Q: The target is the archaeal TATA-box-binding protein: MVEDDDIEIQNVVASATFNQRLPLDRIAIYLENTEYEPEQFPGLVYRLENPKAAALLFGSGKVVCTGTKSPEQAKEATHKIIDELREADVEIDTKPDVTVQNIVASSQLEGTLNQKQ

The starting antibody Fv, numbered sequentially along each chain, is: VH: DVQLQESGPSLVKPSQTLSLTCSVTGDSVKSQRWSWIRKFPGNRLEYMGFVNSKGVTKYNPSLKSRISITRDTSKNQYYLDLNSVTTEDTATYYCANKYLTYWGQGTLVTVSA VL: DIVLTQSPATLSVTPGNSVSLSCRASQSRKSQLHWYQQKSHESPRLLIKYVDQLESGIPSRFSGSGSGTDFTLSINSVETEDFGMYFCQQQYNLLRTFGGGTKLEIK

Predicted starting complex, target first:
Amino acid sequence: MVEDDDIEIQNVVASATFNQRLPLDRIAIYLENTEYEPEQFPGLVYRLENPKAAALLFGSGKVVCTGTKSPEQAKEATHKIIDELREADVEIDTKPDVTVQNIVASSQLEGTLNQKQ
Amino acid sequence: DVQLQESGPSLVKPSQTLSLTCSVTGDSVKSQRWSWIRKFPGNRLEYMGFVNSKGVTKYNPSLKSRISITRDTSKNQYYLDLNSVTTEDTATYYCANKYLTYWGQGTLVTVSA
Amino acid sequence: DIVLTQSPATLSVTPGNSVSLSCRASQSRKSQLHWYQQKSHESPRLLIKYVDQLESGIPSRFSGSGSGTDFTLSINSVETEDFGMYFCQQQYNLLRTFGGGTKLEIK
Repeated sequence: MVEDDDIEIQNVVASATFNQRLPLDRIAIYLENTEYEPEQFPGLVYRLENPKAAALLFGSGKVVCTGTKSPEQAKEATHKIIDELREADVEIDTKPDVTVQNIVASSQLEGTLNQKQ
Repeated sequence: DVQLQESGPSLVKPSQTLSLTCSVTGDSVKSQRWSWIRKFPGNRLEYMGFVNSKGVTKYNPSLKSRISITRDTSKNQYYLDLNSVTTEDTATYYCANKYLTYWGQGTLVTVSA
Repeated sequence: DIVLTQSPATLSVTPGNSVSLSCRASQSRKSQLHWYQQKSHESPRLLIKYVDQLESGIPSRFSGSGSGTDFTLSINSVETEDFGMYFCQQQYNLLRTFGGGTKLEIK
């Protein structure tokens, strides 16, 4: 039997779009925890630790954030990414709308199934 | 929490190289960008430059030919070298993290004959 | 080079009164303007980041505002612990510059 308090959110995917291009080459040089290989993949991967998350940044201004455990953490991670872009001298004139795109959840049953009550 | 501590000589003669160490605890030198800042007599602050997690450096143009910032990730330290000092380099020197939210206590370096 | 000009150089205030400190940039800034406090024998302390965002742990009597070239740090109801130096700081091309500072002292 599964109870609501046993449900665990595994992953939240959120996205945001800035109304500007992102200078991925500059971001890759000056922002920590980034990987950018445009010949293999057009996005820049940025890894955040608190909350733990991974972000994909595209030259178009699109940002996809994944790996957080709640919609609230996804929004928090997105705001921290905005601050990090500002630290790399990317001027962000407006805050983007952050949209939760997907939530992956799981649940575990107690004991083993042959002992199930 | 991050703690930073400057160490090095308090007196340096003109034309010598000023060398300082910043010891970092509570975080890895490899994990972010680390800065040097100095405060002159009269309370003027000057940002000197940084070294980041990828070893990239950027220096205040006024110091570019004289300054070097390096790091040793095995000792969790980073360093300032300032060549060919003059009395105008007398200041309190601070190390700081990326956001300039954690600062060392500062070390006064006097440049005098 | 971007120059930050702070005024006044010294501001005398009776505790309980409110004050505003000015920072003028030589070029327009959008979001890369921050405020620091430095008390005697202490290292600088971040108060306000990105013009108007209060740093965690900083009392709400501090606030920031401004745009373009003109920026203001406001302290509502100054307390005795607030006396000291105040600096604005900007970032451009990953390097930072500081204003000349305002000394806040007891009247």

A: All structures and effects on binding here are computed, and none has been measured.

Q: What does H:Lys98→Leu do in heavy-chain CDR-H3?

A: Predicted affinity falls sharply. The lysine forms salt bridges with the target's Glu32 and Glu84 and lies against Glu87. With leucine, the complex cannot be modelled reliably, probably because this acidic patch loses its countercharge.

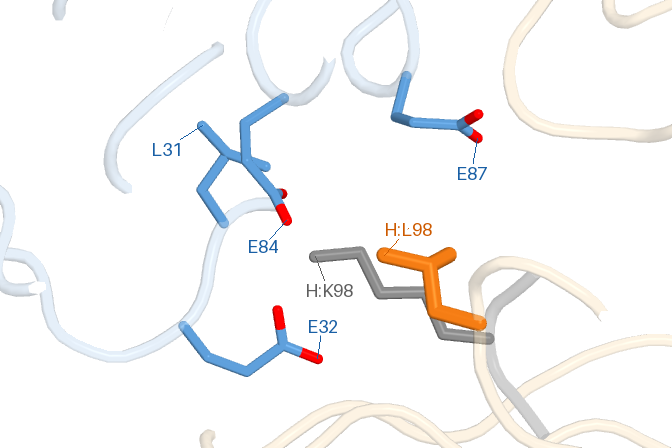
H:Lys98→Leu near target Glu32, Glu84 and Glu87, with the old side chain gray, the new one orange and the target's residues blue. Here and below, any dashes link polar atoms that lie close in one sampled model; some don't hold up in repeat predictions, and the text doesn't count them.

Q: And H:Lys54→Arg, in CDR-H2?

A: It is predicted to be neutral, so the baseline, the best design so far, stands. Lysine hydrogen-bonds to target Thr34 and the backbone of Ala28. Arginine keeps these bonds and reaches the backbone of Leu31 and Thr34 too, without apparent benefit.

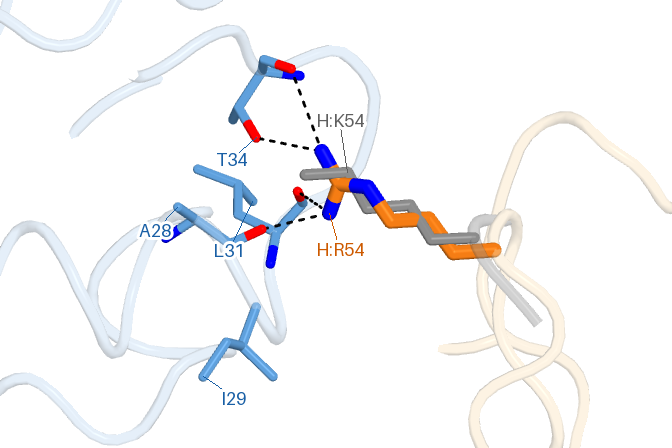
H:Lys54→Arg near target Ala28, Leu31 and Thr34.

Q: What about H:Arg33→Lys + H:Tyr99→Val + L:Asn93→Leu + L:Leu94→Tyr?

A: The set is computed to be very unfavorable. In the baseline, H:Arg33 pairs with target Glu87, H:Tyr99 hydrogen-bonds to Glu84, L:Asn93 bonds to Arg26, and L:Leu94 rests on Tyr30, Ala88 and Asp89. Valine and leucine cannot make side-chain hydrogen bonds, but the mutant has no dependable placement and no single mutation can be blamed.

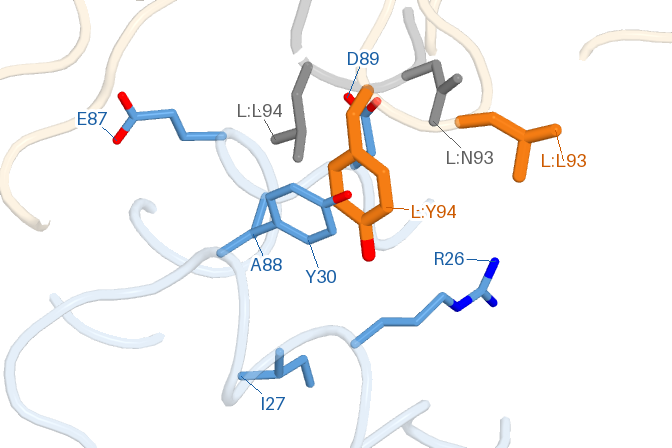
L:Leu94→Tyr and L:Asn93→Leu near target Arg26, Tyr30 and Asp89.

Q: How does H:Phe50→Leu fare?

A: It is predicted to be harmful. This CDR-H2 phenylalanine sits against Tyr30 on a target helix, whereas leucine makes no lasting contact. The aromatic ring seems to supply the necessary reach and surface.

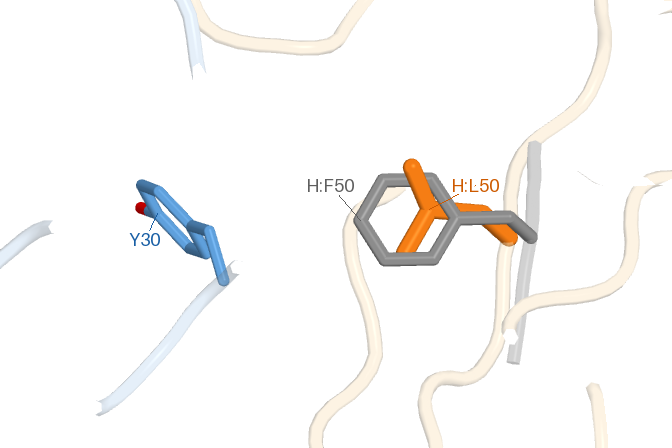
H:Phe50→Leu beside target Tyr30.

Q: What happens with H:Arg33→Phe, in CDR-H1?

A: Predicted affinity falls. Arginine makes a salt bridge with target Glu87 and a hydrogen bond to its backbone, while its own backbone bonds to Glu32. Phenylalanine leaves the binding mode uncertain; a bulky nonpolar ring may suit these polar surroundings poorly.

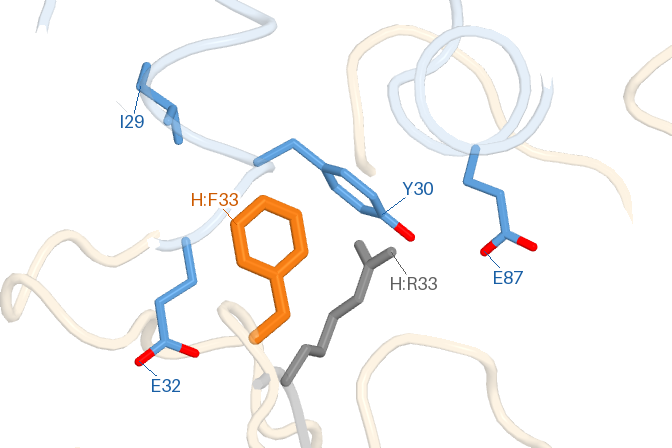
H:Arg33→Phe near target Tyr30, Glu32 and Glu87.

Q: And L:Leu94→Thr, in CDR-L3?

A: This is predicted to be deleterious. Threonine retains the backbone hydrogen bond to target Asp89 and still touches Tyr30, but loses leucine's packing against Ala88 and Asp89. It is probably too small to fill the space.

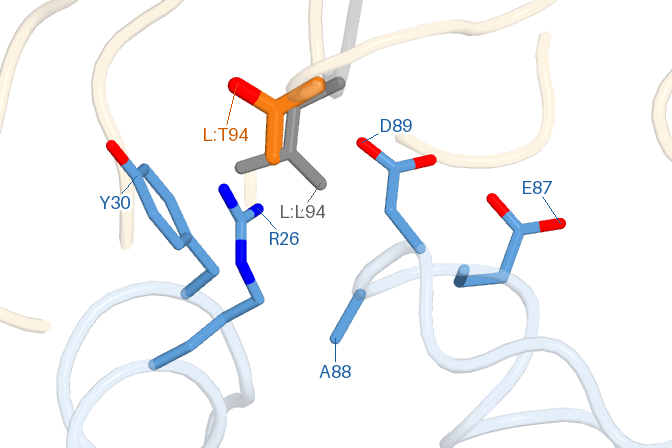
L:Leu94→Thr near target Tyr30, Ala88 and Asp89.

Q: What does L:Ser31→Lys do in CDR-L1?

A: Predicted affinity stays about level, and the baseline is unchanged. Serine only grazes target Arg86 and Glu91. Lysine reaches Asp93 in a target loop, but lies against it without forming a salt bridge.

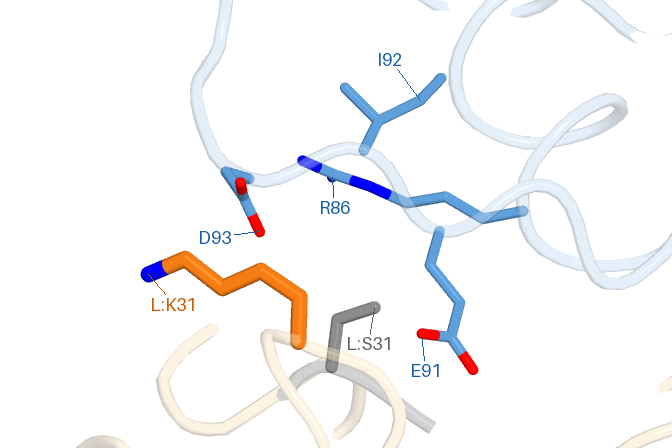
L:Ser31→Lys near target Arg86, Glu91 and Asp93.

Q: What comes of H:Arg33→Glu + L:Ser31→Thr + L:Tyr92→Phe + L:Leu94→Phe?

A: Predicted affinity drops steeply, and no reliable arrangement emerges. L:Ser31 and L:Tyr92 have only marginal contacts to lose, while L:Leu94 is well packed. Putting a negative charge where H:Arg33 meets target Glu87 is a plausible cause, though this trial does not isolate it.

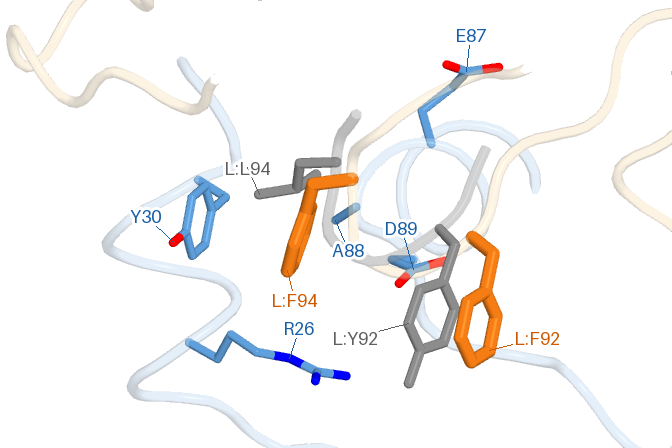
L:Leu94→Phe and L:Tyr92→Phe near target Tyr30, Ala88 and Asp89.

Q: How about L:Gln53→Arg, in CDR-L2?

A: It is computed to be favorable and enters the baseline. Glutamine merely brushes target Arg86, whereas arginine forms a salt bridge with Asp83 on the same helix. That pairing apparently outweighs the like charge of Arg86 nearby. L:Arg29 also gains a salt bridge with target Glu91, though that appears in neutral trials too.

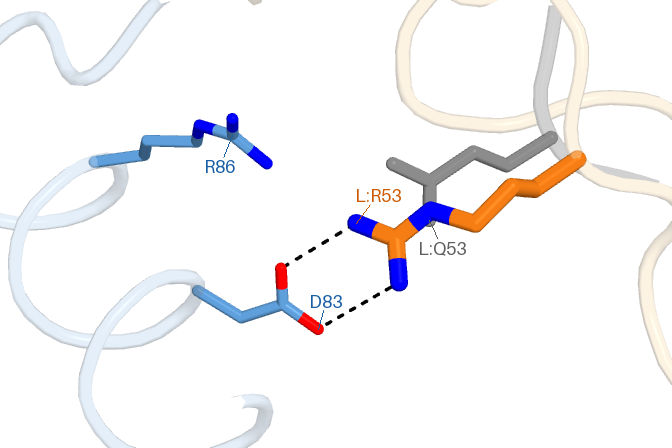
L:Gln53→Arg near target Asp83 and Arg86.

Q: And L:Gln91→Met, in CDR-L3?

A: Predicted affinity rises, so methionine is carried forward. Glutamine hydrogen-bonds to target Asp89 and the backbone of Glu87; methionine packs against both residues instead. Meanwhile H:Arg33 loses its salt bridge with Glu87 and gains a bond to the backbone of Tyr30. A flexible nonpolar chain may fit here better than an amide, even beside acidic residues.

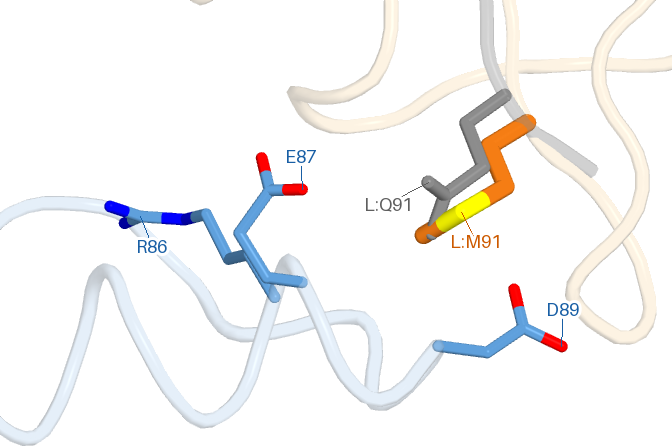
L:Gln91→Met near target Arg86, Glu87 and Asp89.

Q: What about H:Gln32→Tyr + H:Arg33→His + H:Lys54→Ile + L:Met91→Arg?

A: Together they are predicted to be strongly deleterious. H:Gln32 hardly meets the target, but H:Arg33 and H:Lys54 bond to its backbone around Ala28 to Glu32, and L:Met91 lies against Glu87 and Asp89. Isoleucine cannot replace lysine's hydrogen bonds, but without a trustworthy model of the complex, the cause stays unresolved.

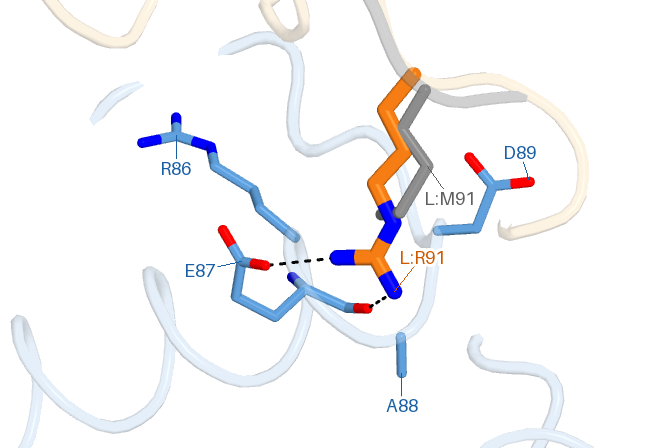
L:Met91→Arg near target Arg86, Glu87 and Asp89.

Q: What does L:Gln32→Asn do in CDR-L1?

A: It is predicted to be harmless, but offers no gain and is not kept. The shorter amide makes the same hydrogen bond to the backbone of target Arg86, so either length seems to serve.

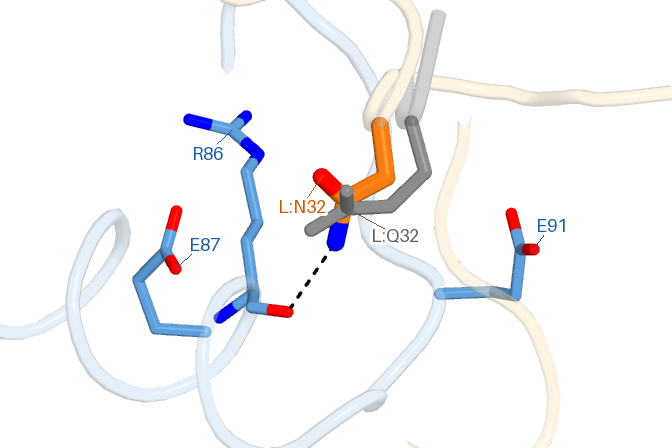
L:Gln32→Asn near target Arg86 and Glu87.

Q: And H:Arg33→Gln + L:Lys30→Pro + L:Tyr50→Phe + L:Tyr92→Phe?

A: The combination is predicted to be neutral, leaving the baseline in place. H:Gln33 only skims target Tyr30 and Glu32, and L:Pro30 gives up lysine's contacts with Glu91. L:Phe50 loses the hydrogen bond to Glu87 but lies against Asp83 and Arg86, while L:Phe92 stays peripheral.

New contacts, from H:Val56 to Tyr30 and from L:Arg29 to Asp89, may compensate. In this setting, at least, H:Arg33 is replaceable.

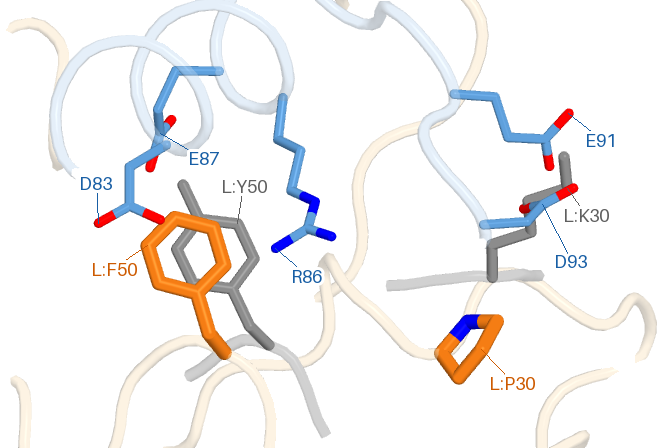
L:Tyr50→Phe and L:Lys30→Pro near target Asp83, Arg86, Glu87 and Glu91.

Q: How does H:Lys30→Ala + L:Arg29→Lys + L:Gln32→Asn + L:Tyr92→His fare?

A: It is predicted to be helpful, and all four mutations join the baseline. Their own contacts do not explain why. H:Ala30 stays off the target, L:Lys29 keeps the salt bridge with Glu91, L:Asn32 keeps the bond to Arg86, and L:His92 remains at the edge of Asp89.

Nearby, however, L:Lys30 now packs against target Ile92, and L:Ser31 bonds to that residue's backbone and touches Thr94. CDR-L1 may be settling closer to this target loop, though no one mutation can take the credit.

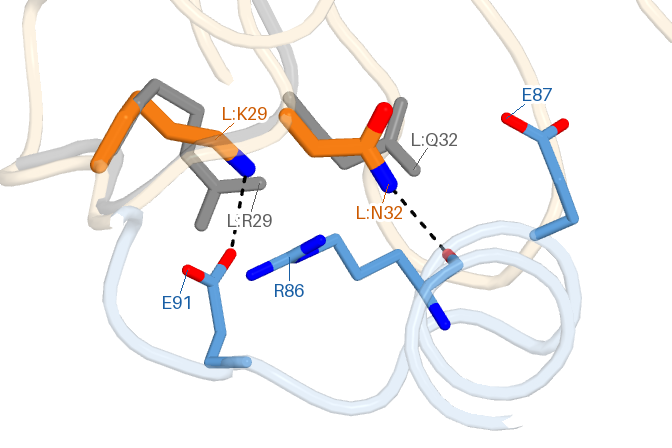
L:Gln32→Asn and L:Arg29→Lys near target Arg86, Glu87 and Glu91.

Q: What happens with L:Ser31→Asn?

A: The change is computed to be unfavorable. In this baseline, serine hydrogen-bonds to target Arg86 and the backbone of Ile92, and rests against Thr94. Asparagine holds none of these, and L:Lys30 and L:Val51 also lose contacts with the loop. Lysine is tolerated in the earlier, looser arrangement, so the preference for serine probably depends on the closer fit.

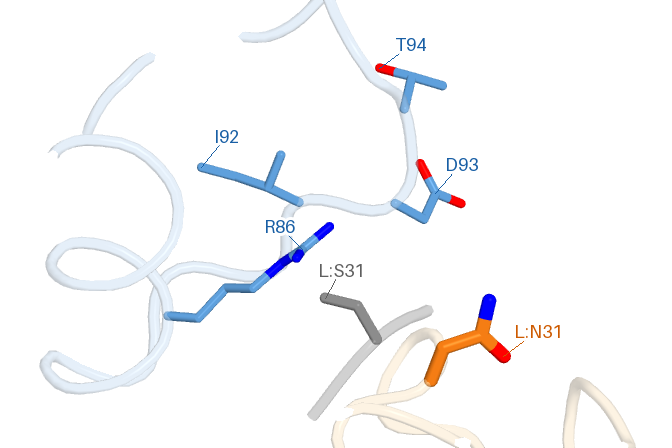
L:Ser31→Asn near target Arg86, Ile92 and Thr94.

Q: And L:Leu94→Phe on its own?

A: Predicted affinity is essentially unchanged, so leucine stays. Phenylalanine covers the same target residues, Arg26, Tyr30, Ala88 and Asp89, though the backbone bond to Asp89 disappears. L:Asn93 gains a bond to Arg26 and L:Lys30 a salt bridge with Asp93, while H:Lys58 comes near the like-charged Arg26. These shifts may cancel out.

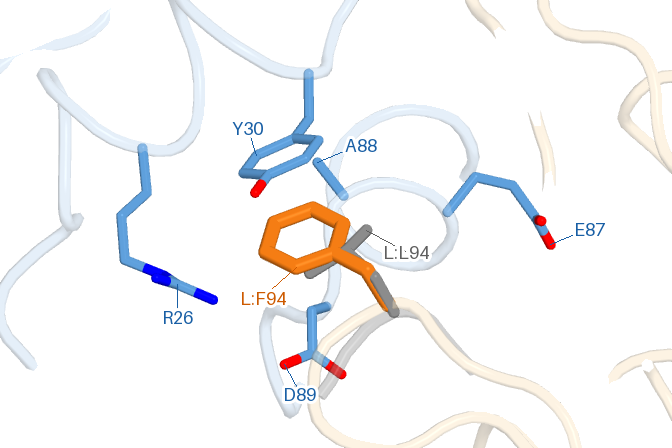
L:Leu94→Phe near target Arg26, Tyr30, Ala88 and Asp89.

Q: Which design is best overall?

A: The one carrying H:Lys30→Ala + L:Arg29→Lys + L:Gln32→Asn + L:Gln53→Arg + L:Gln91→Met + L:Tyr92→His. Its predicted affinity is far above the starting design's, and its interface is modelled with confidence.

Its sequence is: VH: DVQLQESGPSLVKPSQTLSLTCSVTGDSVASQRWSWIRKFPGNRLEYMGFVNSKGVTKYNPSLKSRISITRDTSKNQYYLDLNSVTTEDTATYYCANKYLTYWGQGTLVTVSA VL: DIVLTQSPATLSVTPGNSVSLSCRASQSKKSNLHWYQQKSHESPRLLIKYVDRLESGIPSRFSGSGSGTDFTLSINSVETEDFGMYFCQQMHNLLRTFGGGTKLEIK

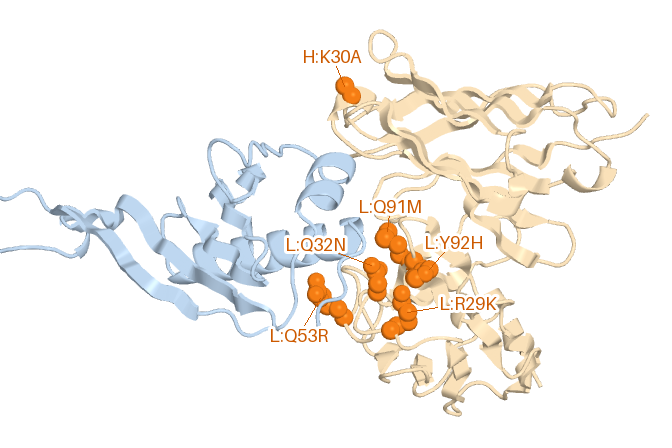
The whole final complex, with the target pale blue, the binder pale orange and side chains that differ from the start as orange spheres.

Q: What does this target want from a binder?

A: The predictions favor positive side chains facing its acidic residues: H:Lys98 at Glu32 and Glu84, and L:Arg53 at Asp83. L:Arg96 at Glu87, L:Lys29 at Glu91 and H:Tyr99's hydrogen bond to Glu84 complete that picture, though none is tested alone.

They also favor substantial nonpolar side chains: aromatic H:Phe50 against Tyr30, leucine or phenylalanine at L:94, and L:Met91 along Glu87 and Asp89. Hydrogen bonds to the target's backbone come from lysine or arginine at H:54, an amide at L:32, and the small L:Ser31 once CDR-L1 lies close to the Ile92 loop. At H:33, arginine is the best-supported choice, with glutamine tolerated in one combination.

The predictions argue against removing the charge at H:98, shrinking H:50 or L:94, placing phenylalanine at H:33, and putting asparagine at a closely fitted L:31. Changing several contact residues at once is usually costly in these models, while the gains come from the light chain's weak contacts, repacking at L:91 and a set of changes that preserves existing bonds.